# Reshaping a nanobody against a Chitinophagaceae response regulator

The surface this nanobody covers is a patchwork of helix, strand and loop, where nonpolar side chains lie beside acidic ones and exposed backbone. It belongs to a response regulator from Chitinophagaceae, and the sequence used may be just one domain of that protein. All structures and binding outcomes here are computed, not measured.

Target sequence: MAKFTDVLLVEDDPITIMVCDRIIKMSSFAERVKSCENGKVGIEYLSGLAADCSAPTIIFLDINMPVMNGWDFLEEFDKIKSRFKSLPRIYLLSSTVDPEDYKKAKKFTLVQDFISKPLSKEALQNIN

Starting nanobody: EVQLVESGGGLVQAGGSLRLSCVASGINIKGRLMAWYRQPPGNERDWVATINKFMISLADSVKGRFTVSRDNAKNTLYLQMNSLEPEDTATYYCWDGKSAIWGQGTLVTVSS

Here is the predicted structure of the unmutated complex.
Amino acid sequence: MAKFTDVLLVEDDPITIMVCDRIIKMSSFAERVKSCENGKVGIEYLSGLAADCSAPTIIFLDINMPVMNGWDFLEEFDKIKSRFKSLPRIYLLSSTVDPEDYKKAKKFTLVQDFISKPLSKEALQNIN
Amino acid sequence: EVQLVESGGGLVQAGGSLRLSCVASGINIKGRLMAWYRQPPGNERDWVATINKFMISLADSVKGRFTVSRDNAKNTLYLQMNSLEPEDTATYYCWDGKSAIWGQGTLVTVSS
């Protein structure tokens, strides 16, 4: 039985998507994994869900993406989040995180922390 | 009361190594957002490294030469500095992300 029901992965690199999807599934972290190739597709997907539904429990969100980066995604999600019965916990994916990134993230209350990409089994075990 | 105490600084020749320690009290460092900064003489404080529950990040200028670790039993954060260069000369500070408290710093001087 998986730890979480629904996980959304927002990531533009197809190799990173493949690796993260495999690690999430092999770790029994989620029953279902939805992958979106950029922030715009991610927002469109979430906006298309029924009103008053639960958002995905966990969102893994890459910061550095073309079309709509992770910061832009967070801004757009703030505009639609009231539609959902329950809100996601958002983890930001990055290869490098400095304190300015943490300062920027503070304004987004749903952001839990930064995790190195690609996801590892150890990182998933540290998400309760 | 949060206190951070750095040690391990000193004079070292270029190419040498040093390990800095930051002993914390009043907090538990396990999984906690912490950082190393450095202030070269006459310059602003520059970010060196960050560690959180999930990852370690290093500034480009020190990648491959510096590493970060922590010893939870000793409540101590380490900065291992290898292949030191004169431009690494600075006062090194430990920083706690949650309390925003700084240590007093430890001076590293790298001679050519």
């Amino acid at each position: 039985m998986a730890k979480f029901t629904d996980v959304l992965l927002v990531e533009d690199d197809p190799i990173t998507i493949m690796v993260c999807d495999r690690i999430i599934k092999m770790s029994s972290f989620a029953e279902r994994v939805k992958s979106c190739e950029n922030g715009k597709v991610g927002i469109e997907y979430l906006s298309g869900l029924a009103a008053d539904c639960s958002a995905p429990t966990i969102i893994f969100l890459d910061i550095n993406m073309p079309v709509m980066n992770g910061w832009d995604f967070l801004e757009e999600f703030d505009k639609i989040k009231s539609r959902f019965k329950s809100l996601p916990r958002i983890y930001l994916l990055s290869s490098t995180v400095d304190p300015e990134d943490y300062k920027k993230a503070k304004k987004f209350t749903l952001v839990q922390d930064f995790i190195s990409k690609p996801l590892s089994k150890e990182a998933l075990q540290n998400i309760n | 009361e949060v206190q951070l105490v750095e040690s391990g600084g000193g004079l070292v020749q270029a190419g040498g190594s040093l390990r800095l320690s930051c002993v914390a009290s009043g907090i538990n460092i396990k999984g906690r957002l912490m950082a190393w900064y450095r202030q070269p003489p006459g310059n602003e404080r520059d970010w060196v490294a960050t560690i959180n529950k999930f990852m370690i990040s290093l500034a480009d200028s020190v990648k491959g030469r510096f590493t970060v670790s922590r010893d939870n039993a000793k409540n101590t954060l380490y900065l291992q500095m290898n292949s030191l260069e004169p431009e690494d000369t600075a006062t090194y500070y430990c920083w706690d992300g949650k309390s925003a408290i700084w240590g007093q710093g430890t001076l590293v001087t790298v001679s050519s």

Residues are numbered sequentially along each chain, not by an antibody scheme. Every replacement is in the binder, whose three variable loops are CDR1, CDR2 and CDR3. Each step is compared with the working design, the best so far.

## Step 1

Problem: Would Thr50 to Met with Asn52 to Tyr, both in CDR2, be a predicted step backward?

Solution: Yes, predicted binding worsens sharply. Thr50 only grazes the target, but Asn52 hydrogen-bonds to target Tyr102, Asp113 and the Phe114 backbone. The variant has no reliable modelled placement. Larger side chains may crowd this polar spot, though either replacement could be responsible.

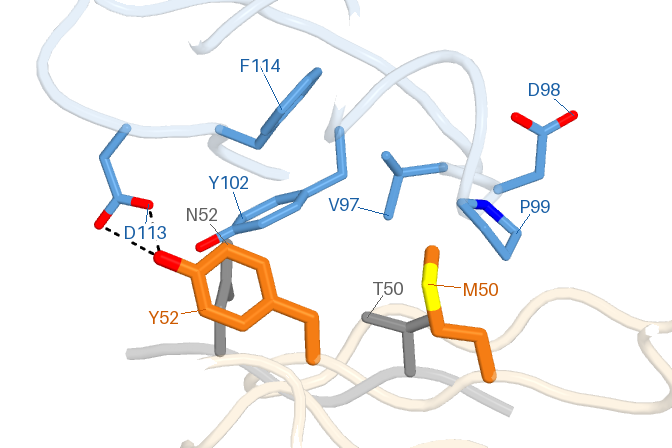
Thr50 to Met and Asn52 to Tyr near target Val97, Tyr102, Asp113 and Phe114, with old side chains gray, new ones orange and target residues blue. Only one of the repeated predictions is pictured each time, with dashes for its possible hydrogen bonds; the description keeps to bonds found in a majority of the models.

## Step 2

Problem: If CDR2 carried Ser57 to Glu and Leu58 to Val, would predicted binding get stronger?

Solution: No, it would weaken greatly. Ser57 nestles against target Thr96 and Val97, hydrogen-bonding to the latter's backbone, while Leu58 just brushes target Thr96. No dependable binding arrangement emerges. A long, charged glutamate plausibly fits serine's niche poorly.

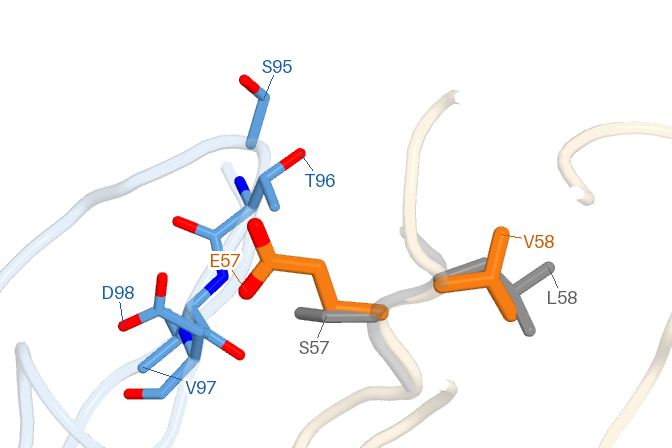
Ser57 to Glu and Leu58 to Val, laid onto the earlier pose, beside target Ser95 through Asp98.

## Step 3

Problem: Does Leu33 to His in CDR1, with Ser57 to Tyr, reduce predicted binding?

Solution: Yes, heavily, and the variant's position on the target is uncertain. Histidine puts a polar ring where leucine rests against target Tyr102, and tyrosine adds bulk beside target Val97. Either could be disruptive.

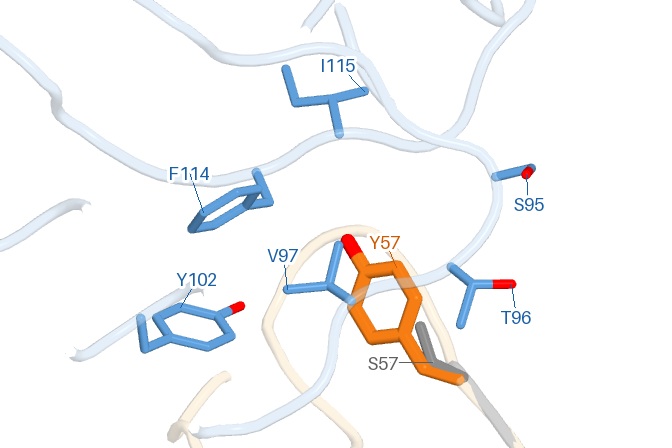
Ser57 to Tyr, laid onto the earlier pose, near target Thr96, Val97 and Phe114.

## Step 4

Problem: In predicted binding, is Leu58 to Tyr an improvement or a regression?

Solution: Neither; it performs on par, and the working design stays. Both side chains merely skim target Thr96, suggesting that this CDR2 position lies at the interface's fringe.

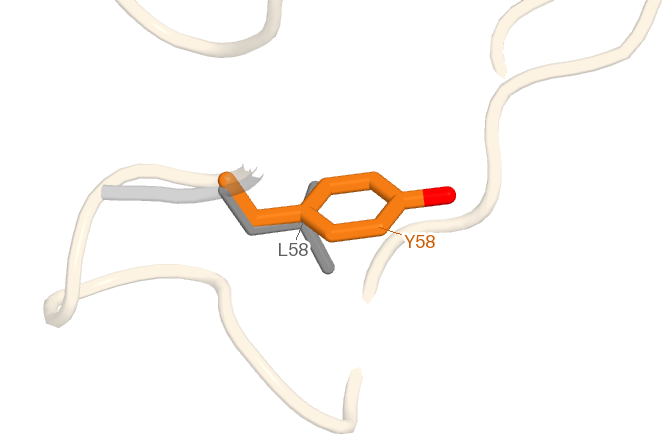
Leu58 to Tyr, with no target residue close enough to draw.

## Step 5

Problem: May I ask whether Phe54 to Trp with Ser57 to Thr, both in CDR2, loosens the predicted hold?

Solution: Yes, considerably. Phe54 sits among target Tyr91, Asp113, Ile115, Ala123, Asn126 and Ile127. Tryptophan loses target Tyr91, though it reaches Phe114 and hydrogen-bonds to Asp113. Thr57 keeps serine's contacts. The larger ring may sit badly in this largely nonpolar pocket, but its effect is not isolated.

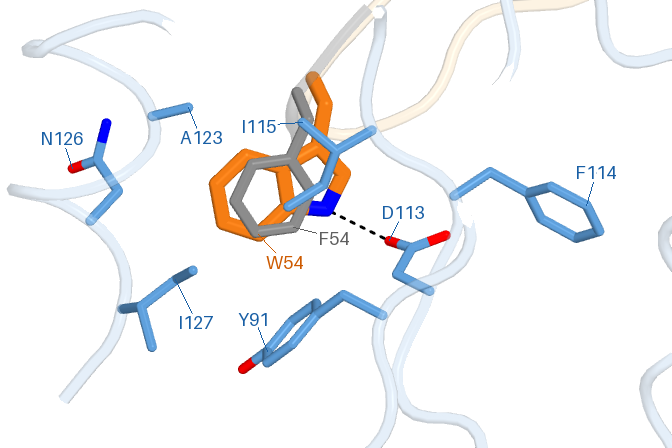
Phe54 to Trp among target Tyr91, Asp113, Ile115 and Ile127.

## Step 6

Problem: Does Asn28 to Thr with Leu33 to Phe, both in CDR1, weaken the predicted interaction?

Solution: No, it tightens, and both replacements enter the working design. Position 28 has no lasting target contact either way. Phe33 keeps leucine's contact with target Tyr102 and adds Pro99. Aromatic rings pair well with proline and tyrosine, a plausible explanation, although Thr28 may contribute.

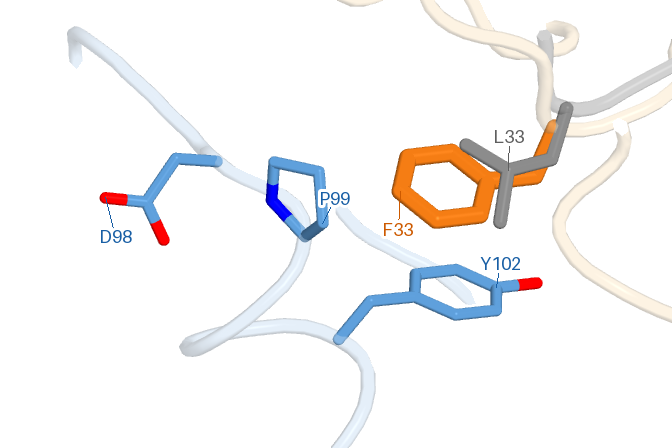
Leu33 to Phe beside target Asp98, Pro99 and Tyr102.

## Step 7

Problem: Would Phe54 to Tyr with Met55 to Gln in CDR2 set predicted binding back?

Solution: Yes, severely, leaving no trustworthy pose. Phe54 fills its pocket, and Met55 lies across target Thr96, Val97, Phe114, Ile115 and Ser116. Both replacements bring polar groups to largely nonpolar surfaces, where shedding water probably goes unrewarded.

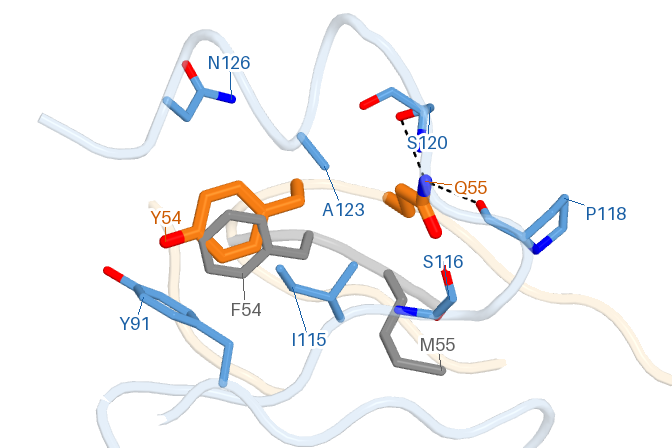
Phe54 to Tyr and Met55 to Gln near target Tyr91, Ile115, Ser116 and Ala123.

## Step 8

Problem: With Ile29 to Val in CDR1 and Lys53 to Arg in CDR2, would predicted binding strengthen?

Solution: No, it would weaken instead. Position 29 stays off the target. Arginine still leans on target Asn126 but loses lysine's hydrogen bond to its backbone. That loss may matter, as might an indirect effect of Val29.

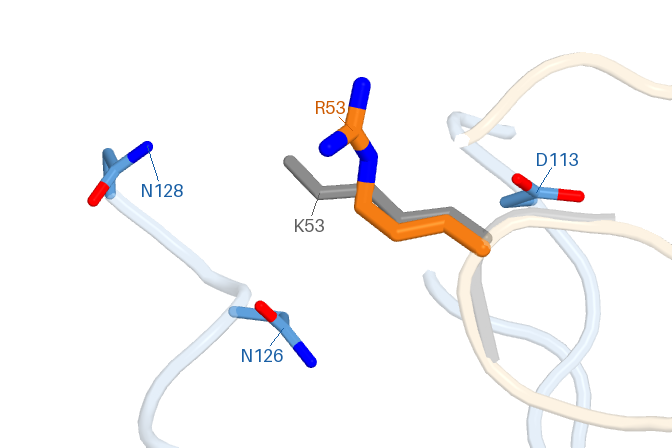
Lys53 to Arg near target Asp113, Asn126 and Asn128.

## Step 9

Problem: Does Phe33 to Val with Met55 to His reduce predicted binding?

Solution: Yes, drastically, with no credible placement. Valine probably cannot span target Pro99 and Tyr102 as phenylalanine does. Histidine is stiffer and more polar than the methionine lying along target Phe114 and Ile115. Their effects cannot be separated.

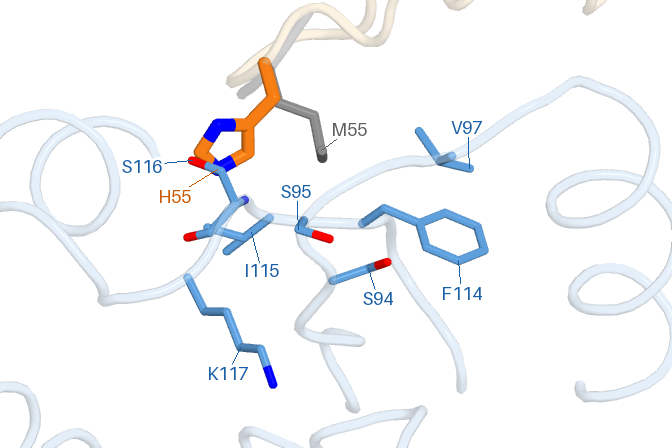
Met55 to His, laid onto the earlier pose, near target Val97, Phe114, Ile115 and Ser116.

## Step 10

Problem: Is Asn52 to His with Lys53 to Arg a predicted improvement or a regression?

Solution: A large regression. His52 still hydrogen-bonds to target Asp113 but loses the Phe114 backbone. Arg53 trades target Asn126 for a salt bridge with Asp113. Meanwhile, binder Phe54 loses touch with target Tyr91, Asp113 and Phe114. The new charge pair apparently cannot repay the disturbed fit.

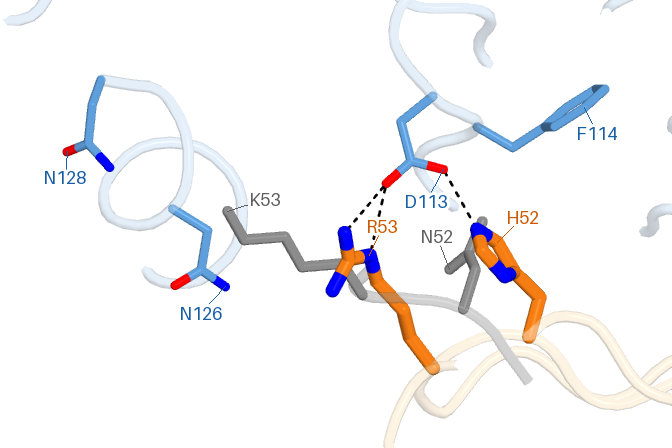
Asn52 to His and Lys53 to Arg near target Asp113, Phe114 and Asn126.

## Step 11

Problem: Might I ask whether Thr50 to Asp with Phe54 to Tyr reduces the predicted hold?

Solution: Yes, greatly, and the binder adopts a different pose. Thr50 in the working design hydrogen-bonds to the target's Val97 backbone. Asp50 instead meets target Leu87 and Thr109 and forms a salt bridge with Lys81, while Tyr54 leaves the pocket for target Lys106. Added charge and polarity may make the original site unfavorable.

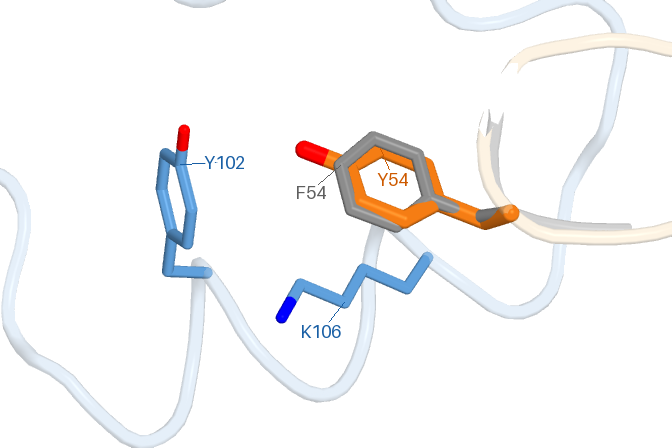
Phe54 to Tyr near target Tyr102 and Lys106, with the old binder laid onto the new pose.

## Step 12

Problem: Does Asn52 to Glu weaken the predicted interaction?

Solution: Yes, profoundly, and no reliable complex results. Asparagine hydrogen-bonds to target Asp113 and the Phe114 backbone. Glutamate is longer, lacks the amide's donor hydrogens and would bring negative charge toward that aspartate. Together with the tyrosine and histidine variants, this suggests a need for a compact, neutral donor.

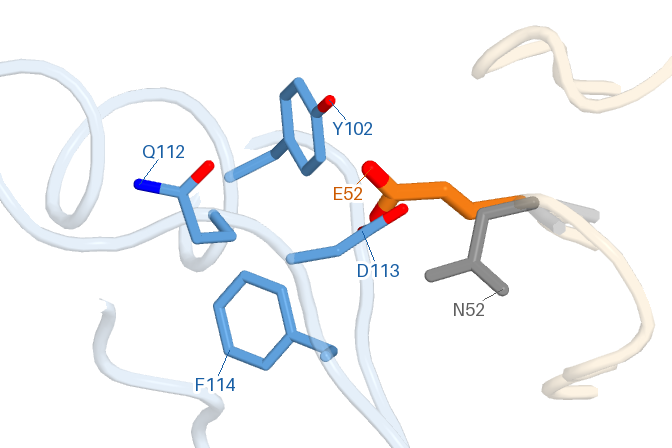
Asn52 to Glu, laid onto the earlier pose, near target Tyr102, Asp113 and Phe114.

## Step 13

Problem: Would Lys98 to Glu in CDR3 be a predicted step backward?

Solution: No, a step forward, and Glu98 joins the working design. Lysine grazes target Lys106; glutamate grazes both Lys106 and Tyr102. The binder's framework residue Trp47 also gains contact with target Thr96. Opposite charges might help, but such light contacts leave the cause uncertain.

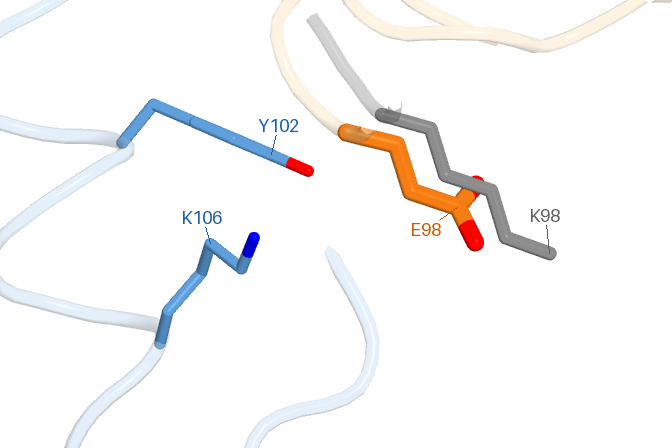
Lys98 to Glu near target Tyr102 and Lys106.

## Step 14

Problem: If CDR3 carried Trp95 to Phe and Gly97 to Thr, would predicted binding get stronger?

Solution: No, it would weaken. Trp95 rests on target Pro99 and Lys103, whereas phenylalanine makes no sustained contact. Thr97 presses against target Tyr102, which glycine only brushes, but binder Phe33 loses target Pro99. Reduced coverage of that proline may explain the decline.

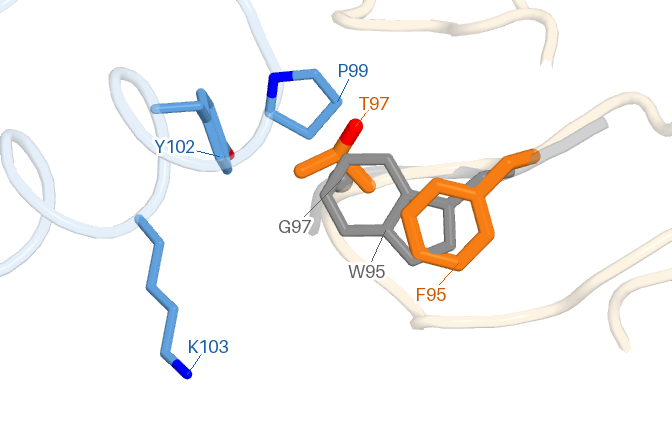
Trp95 to Phe and Gly97 to Thr near target Pro99, Tyr102 and Lys103.

## Step 15

Problem: Does Glu98 to Tyr reduce predicted binding?

Solution: Yes, steeply. Glutamate's light touch on target Tyr102 and Lys106 disappears. Binder Phe33 also loses target Val97, and binder Trp95 loses target Lys103. A bulky ring here seems to unsettle other contacts while supplying none.

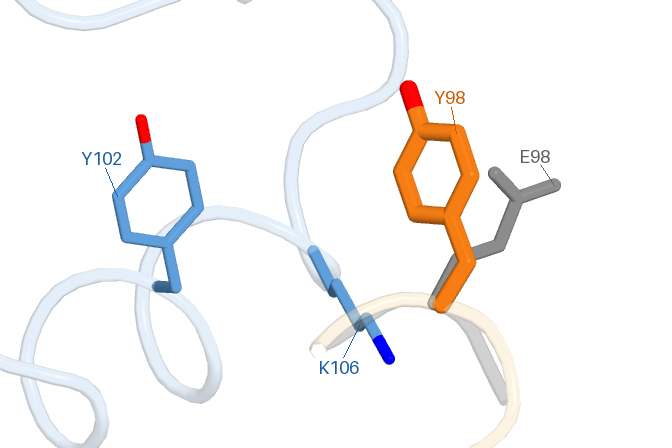
Glu98 to Tyr near target Tyr102 and Lys106.

## Step 16

Problem: Is Gly31 to Asn in CDR1, with Ile56 to Thr in CDR2, a predicted improvement or a regression?

Solution: An improvement, and both are carried forward. Neither position holds a steady target contact before or after. However, binder Thr50 now settles against target Asp98 and Pro99, and binder Trp95 reaches target Tyr102. The effect looks indirect, perhaps through loop shape, and neither replacement can be credited alone.

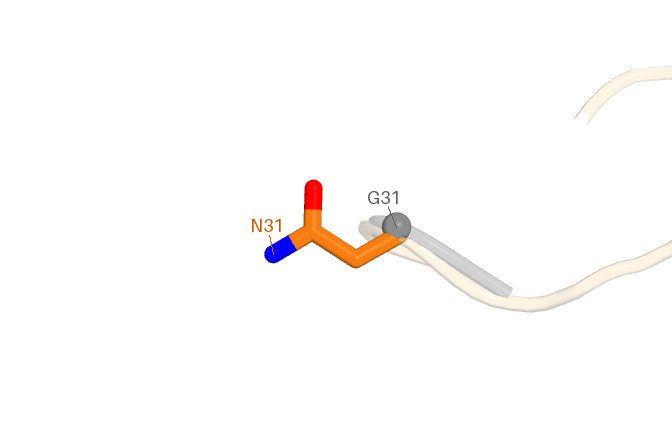
Gly31 to Asn, with no target residue near enough to draw.

## Step 17

Problem: If I may ask, does Met55 to Ser with Glu98 to Ile loosen the predicted hold?

Solution: Yes, very much. Serine hydrogen-bonds to the target's Ser116 backbone but gives up methionine's contacts with target Thr96, Val97, Phe114 and Ile115. Ile98 loses the backbone hydrogen bond that Glu98 now makes to target Tyr102. Binder Phe33 and Thr50 shed contacts too. One new hydrogen bond seems poor compensation.

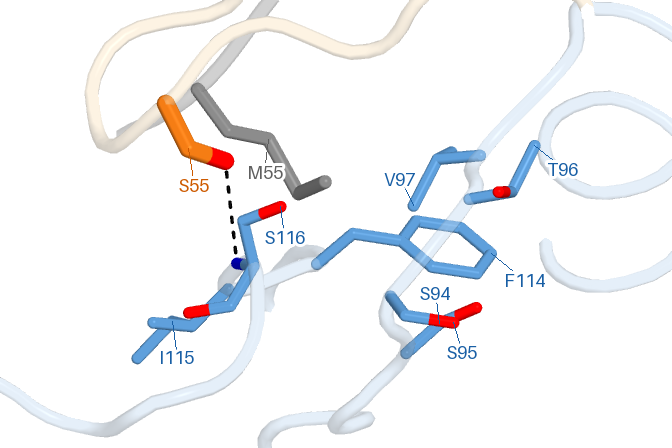
Met55 to Ser near target Val97, Phe114, Ile115 and Ser116.

## Step 18

Problem: Does Arg32 to Ser in CDR1, with Glu98 to Lys, weaken the predicted interaction?

Solution: No, it is essentially unaffected, and the working design stays. Position 32 remains off the target. Lys98 only skims target Tyr102 and Lys106, without the backbone hydrogen bond, and binder Trp95 loses target Pro99. The contacts do not explain the tie. Ser32 may compensate, or negative charge at position 98 may be dispensable here.

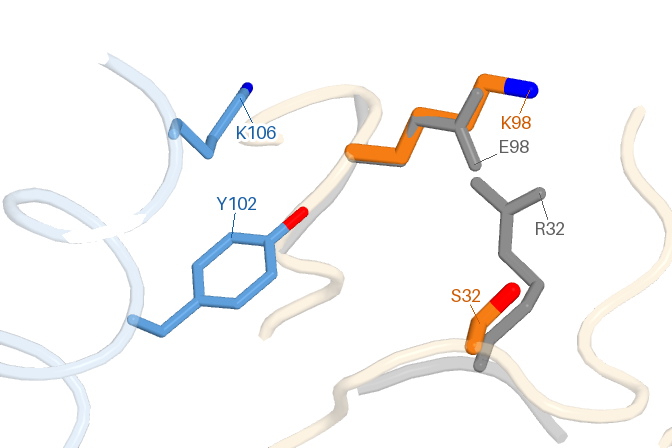
Arg32 to Ser and Glu98 to Lys, with target Tyr102 and Lys106.

## Step 19

Problem: Would Phe33 to Tyr with Thr50 to Lys set predicted binding back?

Solution: Yes, by a wide margin, with no convincing pose. Phe33 covers target Val97, Pro99 and Tyr102, while Thr50 fits against target Asp98 and Pro99 and bonds to the Val97 backbone. An added hydroxyl or a long, charged chain could overcrowd this shared patch.

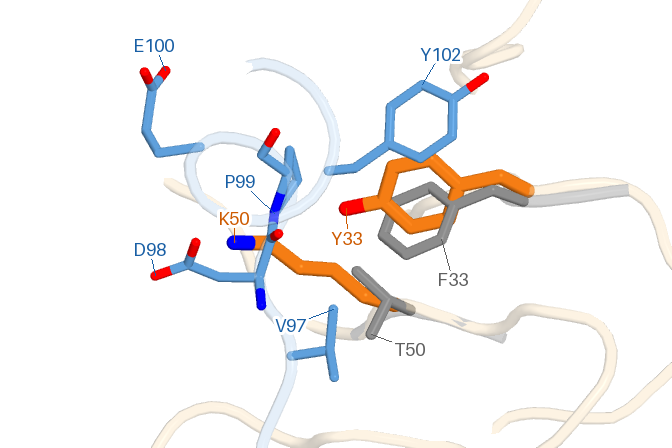
Phe33 to Tyr and Thr50 to Lys, laid onto the earlier pose, near target Val97, Asp98, Pro99 and Tyr102.

## The final design

The best design comes from step 16 and carries Asn28 to Thr, Gly31 to Asn, Leu33 to Phe, Ile56 to Thr and Lys98 to Glu. Its predicted binding is far better than the starting nanobody's, and its interface is modelled with confidence.

Final sequence: EVQLVESGGGLVQAGGSLRLSCVASGITIKNRFMAWYRQPPGNERDWVATINKFMTSLADSVKGRFTVSRDNAKNTLYLQMNSLEPEDTATYYCWDGESAIWGQGTLVTVSS

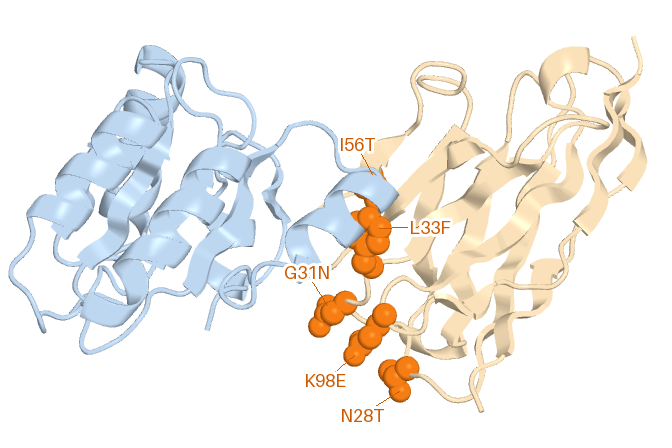
The whole final complex, with the target pale blue, the binder pale orange and side chains that differ from the start as orange spheres.

## What this target wants

The predictions favor a CDR2 that combines nonpolar anchors with precise hydrogen bonds. Binder Phe54 fills the pocket around target Tyr91, Ile115 and Ile127, and flexible Met55 spans target Val97 and Phe114. Compact, polar Thr50 and Ser57 engage the target's Val97 backbone. Binder Asn52 bonds to target Asp113 and Phe114, and binder Lys53 reaches the target's Asn126 backbone.

Around target Pro99 and Tyr102, they favor aromatic cover from binder Phe33 and Trp95, with framework Tyr37 and Trp47 also against the proline. At binder position 98, glutamate is favored, lysine is tolerated alongside Ser32, and tyrosine is disfavored.

They argue against bulk or charge at binder positions 50, 52 and 57, polar replacements at 54 and 55, and smaller side chains at 33 and 95, though most of this evidence comes from paired replacements. A new salt bridge or hydrogen bond is not expected to help much if it costs the surrounding fit.